User: Which surface of the target does this nanobody cover? The target is the microcompartment protein CcmK/EutM from Actinomycetes, possibly a single domain of it.

Target sequence: MMLARVTGRVWHERAVGNLDQRRLVTLQPVGETTTYVAVDLIDVSAPDLVVVAQDEAAQAAVGGDAAGIDLAVVGLVAGADAVEV

Starting nanobody: QVQLQESGGGLVQAGGSLRLSCAVSGITVSSAQWYWYRQAPGKQRELVAIILINGAPVYADSAKGRFTISRDNTKNTVYLQMDNLKPEDTAVYYCNAMRARTNYWGQGTQVTVSS

Backbone model:
């Protein structure tokens, strides 16, 4: 698991494969400047502080046809309280 | 009204096991997402485990392979099974529910692991 900020939503004009009907968000991991794309399982929005599952954990959390999914938003951190993961 | 009550904490020797329970009233456990957090004195609150609405568990690295989050819909209870306990697991453990972007918290249960 890692902490990240939601920075936006990914807009698809065309959904392909196992991403069809999935909500996608952009993330910036805490302490990093790189933006990543993740499946949103819990309906988050910018600038939410979120918990992100990675790799096998992301695929297990997504369920079904999860091949190729490497990041999934699995938790929402309420408020400004400091949290470790 | 939603109420969460943790139990099952206590003093245990290193290498031992405890099962924490979070008894829930006011909502069904299957309608919410559940978290276990812990907080040691002077430290930031640490996420330990999540169980998603679909039943999938997610674990912090410190908990993987040792802790198991689960729920029992008939008892309306969330559990944290903790095995191979270490002194660094000493903390107050809190259950937390997320439903419709609202958080509900229990009062916590103390876990103390002696060497």
């Amino acid at each position: 698991m890692m902490l990240a900020r939601v920075t936006g939503r990914v807009w698809h004009e065309r959904a392909v494969g196992n991403l069809d009907q999935r909500r996608l968000v952009t993330l910036q991991p805490v302490g990093e400047t790189t933006t990543y794309v993740a499946v949103d399982l819990i309906d988050v929005s910018a600038p939410d502080l979120v918990v992100v599952a990675q790799d096998e954990a992301a695929q297990a959390a997504v369920g079904g046809d999860a091949a190729g999914i490497d990041l999934a938003v699995v938790g929402l951190v309420a408020g400004a309280d400091a949290v470790e993961v | 009204q939603v109420q969460l009550q943790e139990s099952g904490g206590g003093l245990v020797q290193a290498g031992g096991s405890l099962r924490l329970s979070c008894a829930v009233s006011g909502i069904t456990v299957s309608s919410a997402q559940w978290y276990w957090y812990r907080q040691a004195p002077g430290k930031q609150r640490e996420l330990v485990a999540i169980i998603l609405i679909n039943g999938a568990p997610v674990y912090a690295d410190s908990a993987k392979g040792r802790f198991t989050i689960s729920r029992d819909n008939t008892k309306n209870t969330v559990y944290l099974q903790m095995d191979n306990l270490k002194p660094e697991d000493t903390a107050v453990y809190y259950c937390n529910a997320m439903r419709a972007r609202t958080n509900y918290w229990g009062q916590g249960t103390q876990v103390t692991v002696s060497s």

Model: It covers a largely hydrophobic patch of strands, along with a neighboring helix, nearby loops and the C-terminal tail. All structures and binding outcomes here are computed predictions, not measurements. Numbering runs sequentially along each chain rather than by an antibody scheme.

The binder's CDR1 and CDR2 sit around the target strand V74 to L76, CDR3 reaches target D48, L76 and A78, and the framework lies along the tail.

User: Would you expect Y35F with R101Y to help this binder engage the target?

Model: No, the pair should greatly hinder engagement. In CDR1, Y35 rests against target G75 and hydrogen-bonds to the backbone of target L76, while R101 in CDR3 forms a salt bridge with target D48. The replacements remove a hydroxyl and a positive charge, and the variant has no reliable placement. Either loss could be responsible.

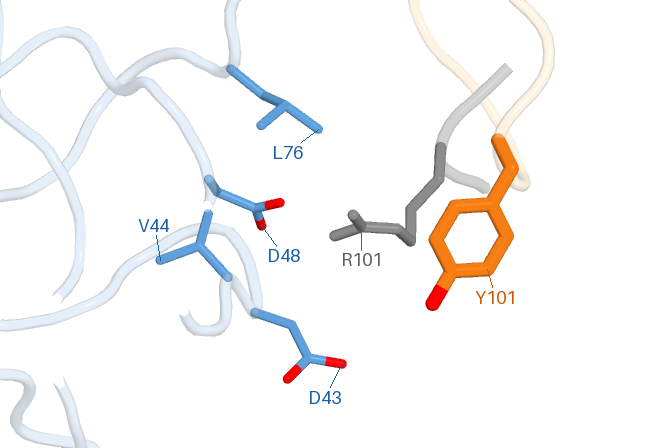
R101Y laid onto the earlier pose, with the old side chain gray, the new one orange, and target D43, V44, D48 and L76 blue. Dashes in these pictures mark polar contacts in a single prediction; the text counts only contacts that most of the models share.

User: Predict the consequence of R101W alone.

Model: Probably much weaker engagement, so the starting design remains the incumbent, the best so far. Tryptophan cannot reproduce arginine's charge pairing with target D48, and no dependable pose emerges. This suggests that aromatic bulk is a poor substitute for the salt bridge.

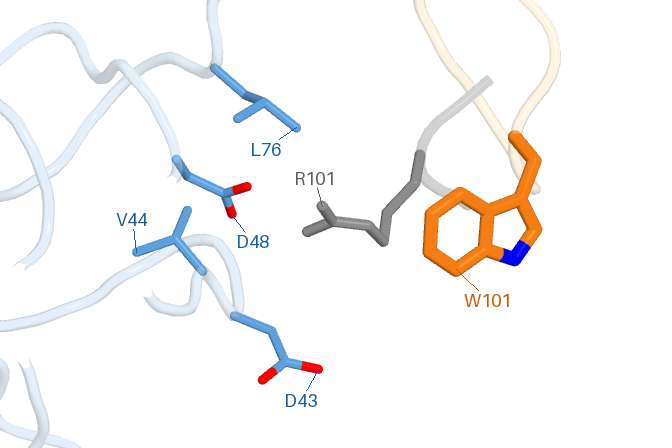
R101W laid onto the earlier pose, near target D43, V44, D48 and L76.

User: Would Q33R with Y59M disrupt binding?

Model: Yes, predicted binding is badly disrupted. In CDR1, Q33 hydrogen-bonds to the backbone of target V74, whereas arginine bonds to that of target L41 and leans on target I42. Binder Y35 switches its bond from target L76 to V74, and binder V58 loses target V74. Position 59 in CDR2 only grazes target M1 either way, so arginine seems the likelier cause, though it is not isolated.

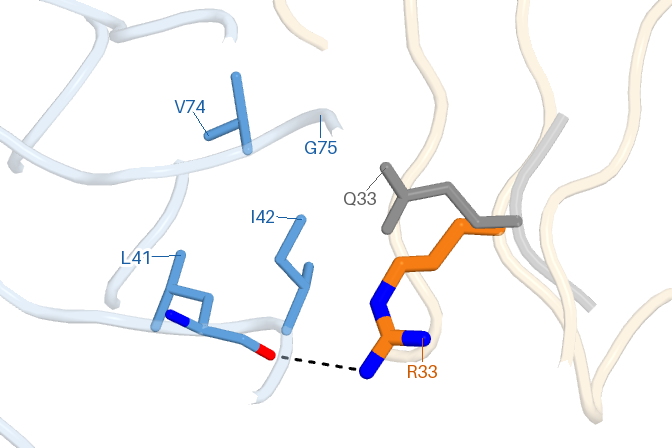
Q33R with target L41, I42, V74 and G75.

User: What is your verdict on N54R: a help, a hindrance, or neither?

Model: A predicted help, and N54R is carried forward in a new incumbent. This CDR2 position only brushes target A61 before and after. Elsewhere, binder Q33 trades its bond to target V74 for packing against I42, binder Y35 moves its bond from target L76 to V74, and binder L52 exchanges target A61 for L41. These shifts do not clearly explain the gain.

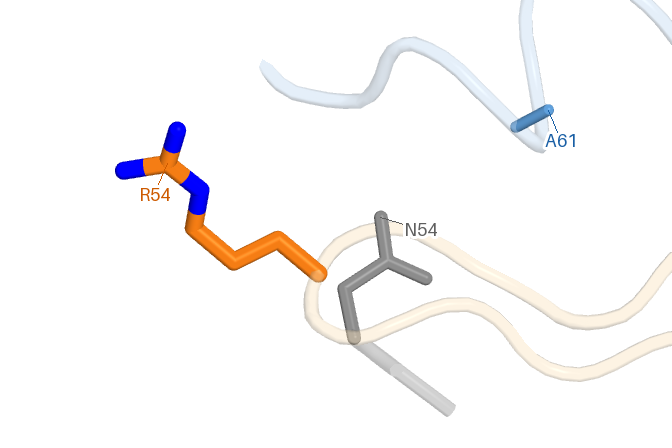
N54R beside target A61.

User: Would you expect I50A to help?

Model: No, it should hinder engagement severely. I50 in CDR2 sits against target V74, while alanine keeps no consistent target contact. In the framework, E46 gains target E84, but L47 loses target V85. Alanine is probably too short to cover the hydrophobic strand.

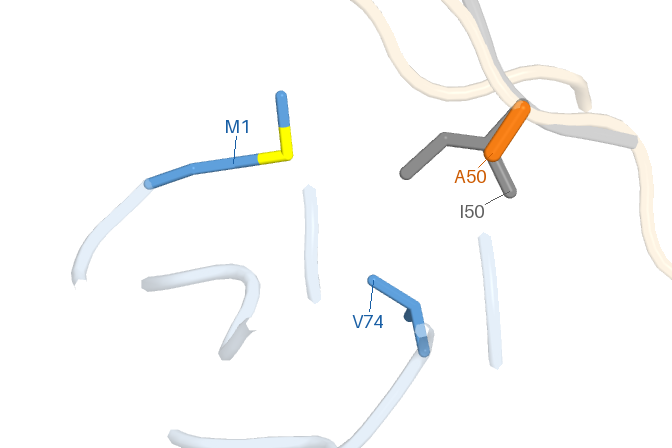
I50A with target M1 and V74.

User: What consequence do you predict for Y35F by itself?

Model: Probably far weaker engagement. The incumbent's Y35 lies against target G75 and hydrogen-bonds to the backbone of target V74. Phenylalanine keeps the ring, yet the binder cannot be placed with confidence. Only the hydroxyl is removed, which points to its hydrogen bond as important.

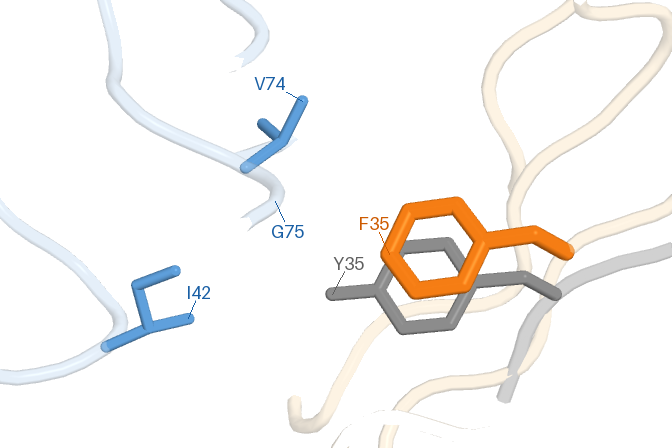
Y35F with target I42, V74 and G75.

User: Would A56W disrupt binding?

Model: Yes, a large disruption is predicted. A56 in CDR2 nestles against target A60 in the helix, and their backbones share a hydrogen bond. With tryptophan the pose becomes uncertain, perhaps because such a close approach leaves no room for a large ring.

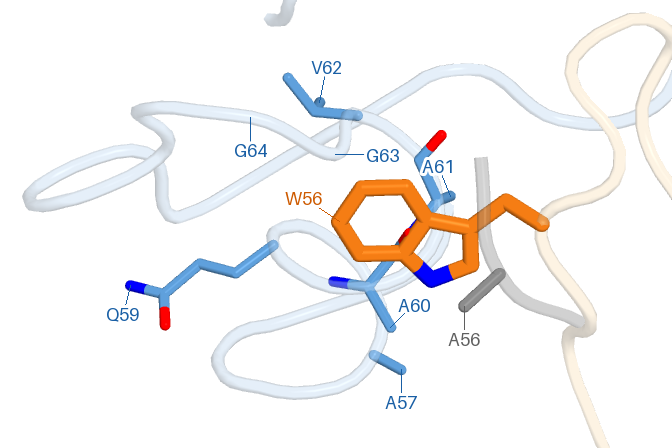
A56W laid onto the earlier pose, beside target A57 and Q59 through G64.

User: Is M98W a help, a hindrance, or neither?

Model: A major hindrance to predicted binding. M98 in CDR3 touches target L76. Tryptophan keeps that contact, presses against target I42 and bonds to its backbone. Binder R101 also gains a bond to the backbone of target D43, while binder L47 loses target V85. The contacts do not readily explain the drop, and they show that added interactions need not improve a design.

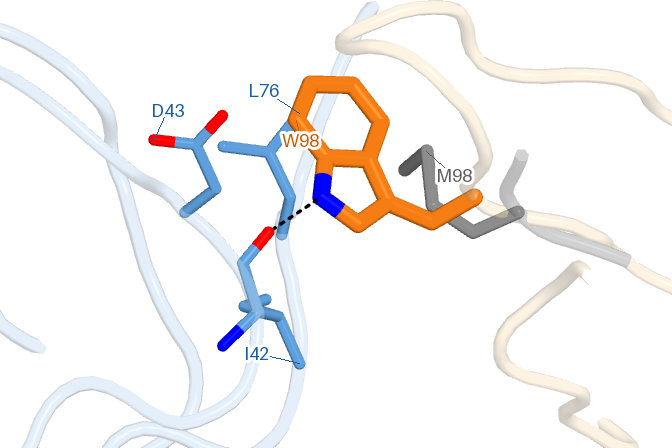
M98W with target I42, D43 and L76.

User: Should Y35E help the binder engage?

Model: No, it should hinder engagement greatly. Tyrosine's packing against target G75 and bond to target V74 give way to an unresolved pose. Glutamate lacks the ring and, when charged, cannot donate a hydrogen bond, so it probably suits this stretch of backbone poorly.

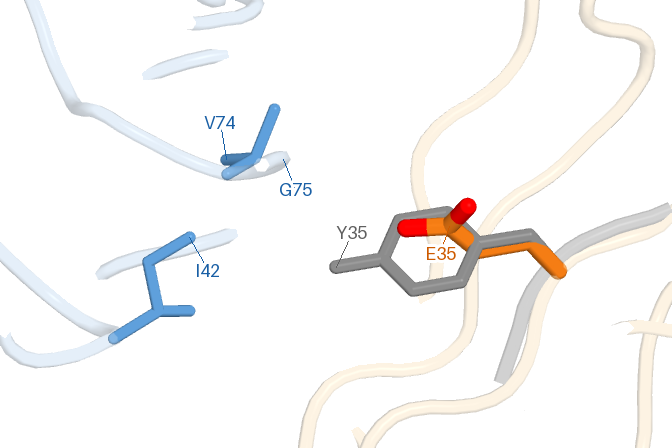
Y35E laid onto the earlier pose, near target I42, V74 and G75.

User: Predict the consequence of L52F with V58I.

Model: Probably much weaker engagement. In the incumbent's CDR2, L52 contacts target L41, I42 and V74, and V58 contacts target M1, A57 and A61. Both replacements stay hydrophobic but are larger, and no trustworthy pose results. Crowding is plausible, though the trial cannot assign it to either position.

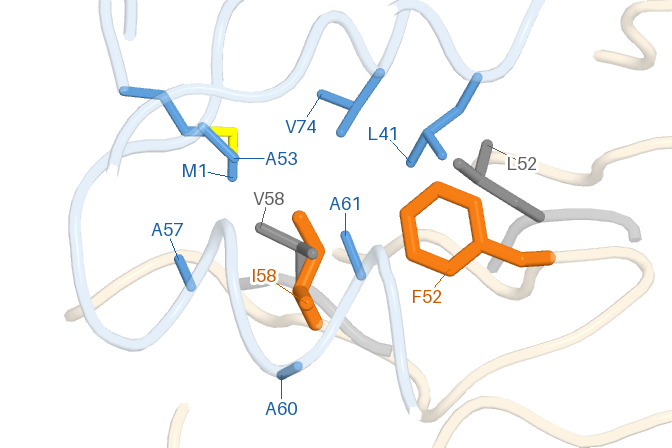
L52F and V58I among target M1, L41, A57, A61 and V74.

User: Would A56D with R101K disrupt binding?

Model: Yes, modelled binding suffers heavily, with no settled placement. Aspartate puts a charge where binder A56 fits against target A60. Lysine retains the charge that binder R101 offers target D48, but has less reach and a different hydrogen-bonding geometry. Either change, or both, could matter.

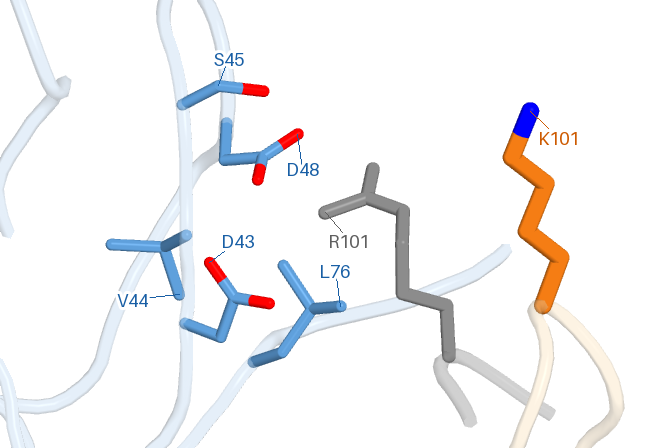
R101K laid onto the earlier pose, near target D43, S45, D48 and L76.

User: What is your verdict on L52P?

Model: A large predicted hindrance. Leucine spans target L41, I42 and V74, whereas proline makes no lasting contact. Binder Y35 also shifts its bond from target V74 to L76. Lost hydrophobic packing is a likely cause, and proline may distort the CDR2 backbone too.

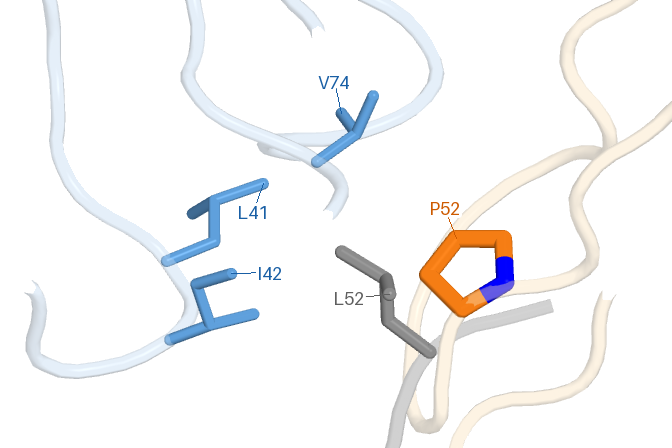
L52P with target L41, I42 and V74.

User: Would you expect M98Q with N103F to help?

Model: Yes, the pair should help, and both join N54R in the new incumbent. In CDR3, N103 only skims target L76 and A78, while phenylalanine packs against both. Glutamine at 98 preserves methionine's contact with target L76.

Binder Q33 and Y35 return to bonding with the backbones of target V74 and L76 respectively, and binder I50 gains target V51. The contacts of binder Q33 with target I42 and binder L52 with target L41 disappear. Better hydrophobic coverage by phenylalanine is a reasonable inference, but neither replacement is tested alone.

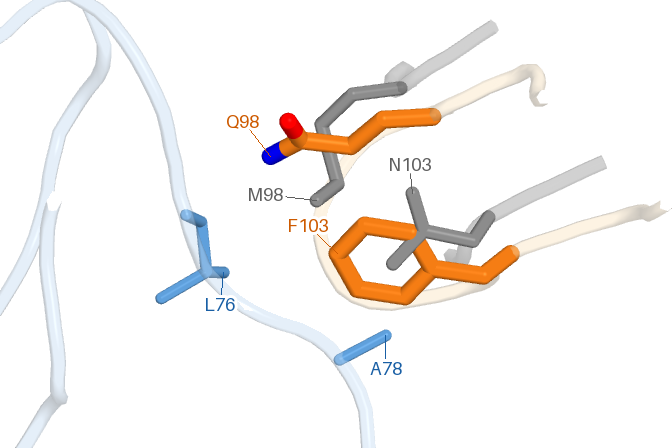
M98Q and N103F with target L76 and A78.

User: Predict the consequence of F103Y.

Model: Probably weaker engagement. Tyrosine keeps target A78 but loses target L76, perhaps because accommodating its hydroxyl moves the ring. There is also a change at the helix: in the current incumbent, binder R54 hydrogen-bonds to the backbones of target A60, A61 and V62, and this variant loses the bonds to A60 and A61.

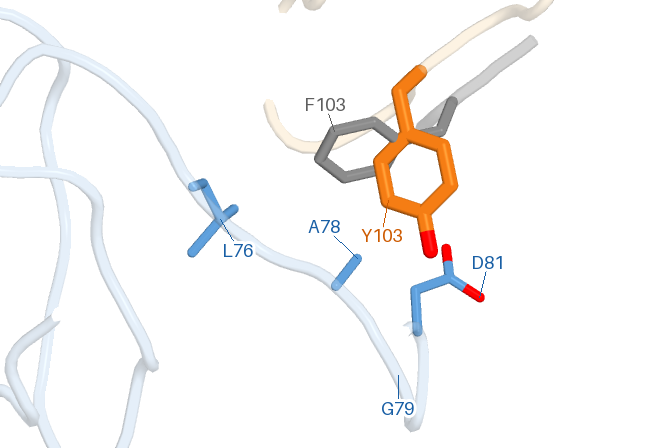
F103Y with target L76, A78, G79 and D81.

User: Would R54A with F103D disrupt binding?

Model: Yes, severe disruption is expected, and the pose is undetermined. Alanine cannot make arginine's side-chain bonds to the target helix, and aspartate brings a charge to the nonpolar target L76 and A78. Both look unfavorable, but their effects cannot be separated.

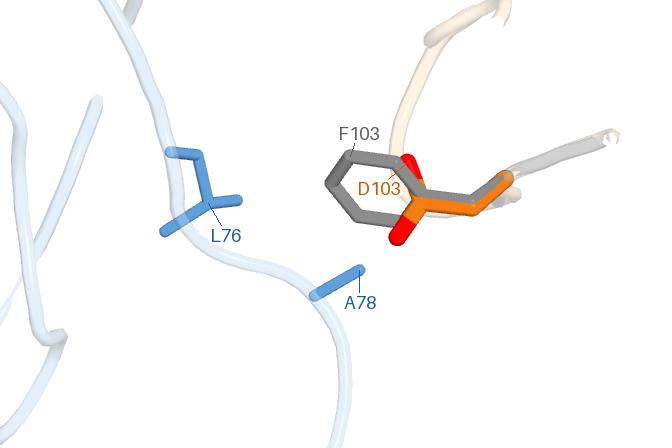
F103D laid onto the earlier pose, near target L76 and A78.

User: Is Y35H with V58L a help, a hindrance, or neither?

Model: A strong hindrance in the prediction, with no convincing pose. Histidine may be too short to reproduce tyrosine's fit over target G75 and its bond to target L76. Leucine adds bulk where binder V58 meets target M1 and V74. The trial does not show which matters more.

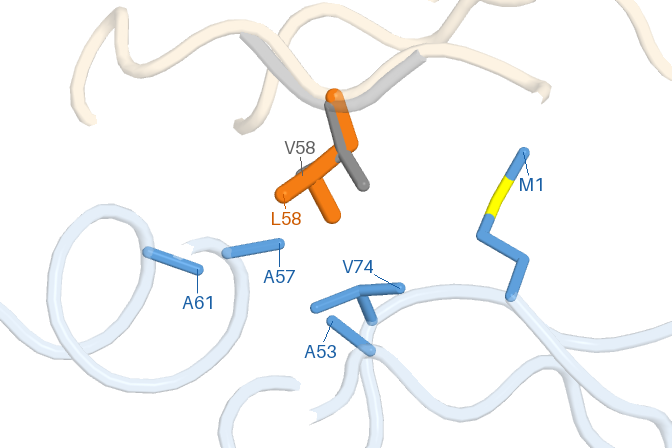
V58L laid onto the earlier pose, among target M1, A53, A57, A61 and V74.

User: Would you expect Y35R to help?

Model: No, it should hinder engagement substantially. Arginine keeps the bond to target L76 but loses the packing against target G75. Binder Q98 and R101 gain interactions with target L76, and binder W105 with target A78. Along the tail, however, binder Y37 loses target V83, and binder Q44 and R45 lose target E84. The hydrogen bond at 35 apparently does not suffice without tyrosine's shape.

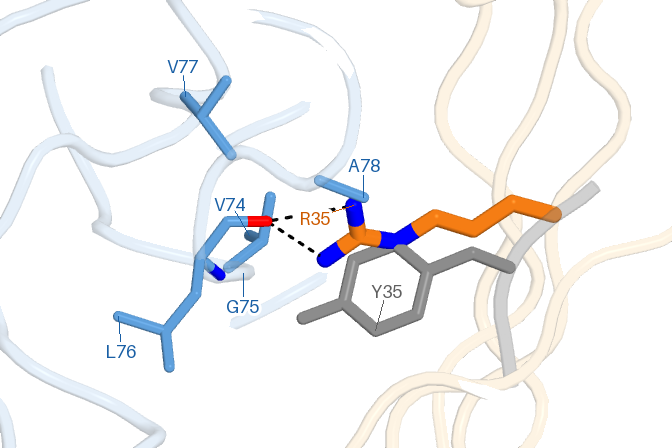
Y35R beside target V74 through A78.

User: What do you predict for A56I with F103I?

Model: Probably far weaker engagement. Isoleucine at 103 retains target A78 but no longer reaches target L76. Binder position 56 has only glancing contact with target A60 and A61 either way. Binder I50 also loses target V51, and binder R54 its bond to target A60. Reduced coverage of L76 would fit the F103Y result, although A56I may contribute.

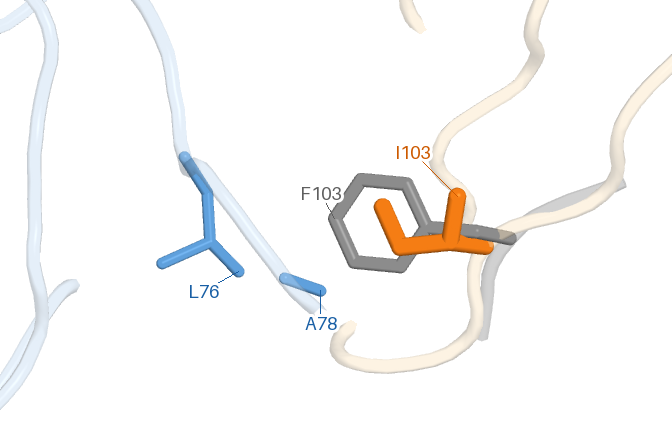
F103I with target L76 and A78.

User: Would Y35I disrupt binding?

Model: Yes, predicted binding falls sharply, and no secure placement is found. Isoleucine offers neither a flat ring for target G75 nor a hydroxyl for the backbone of target L76. Hydrophobicity alone seems insufficient here.

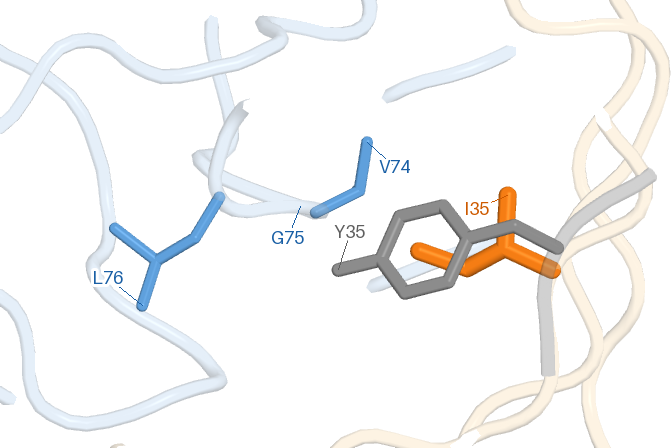
Y35I with target V74, G75 and L76.

User: Which design comes out best overall?

Model: The incumbent carrying N54R, M98Q and N103F. Its predicted binding is far better than that of the start, and its interface is modelled with confidence.

Final sequence: QVQLQESGGGLVQAGGSLRLSCAVSGITVSSAQWYWYRQAPGKQRELVAIILIRGAPVYADSAKGRFTISRDNTKNTVYLQMDNLKPEDTAVYYCNAQRARTFYWGQGTQVTVSS

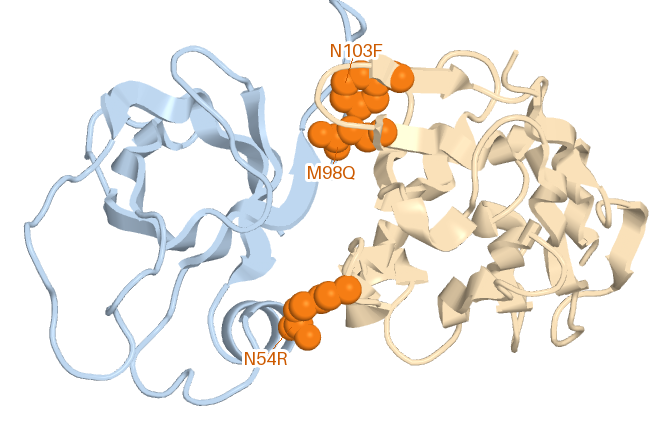
The whole final complex, with the target pale blue, the binder pale orange, and the side chains from N54R, M98Q and N103F as orange spheres.

User: What does this target want from a binder?

Model: The predictions favor hydrogen bonds to the target's backbone, surrounded by closely fitted hydrophobic side chains. Binder Q33 and Y35 bond to the target strand at V74 and L76, and every alternative tried at 35 fares far worse than tyrosine. Binder I50, L52 and V58 supply aliphatic packing around target V74. Binder F103, favored in combination with Q98, covers target L76 and A78.

Arginine is favored at binder 54, by the target helix, and at binder 101, opposite target D48. Framework residues Y37, Q44, R45 and L47 hold the target's tail through packing and backbone pairing.

The predictions argue against cutting back the side chains at 50 or 52, placing tryptophan at 56, 98 or 101, enlarging 52 and 58 together, or adding a hydroxyl to F103. They also disfavor the variants that gain contacts elsewhere while the framework loses part of its hold on the tail.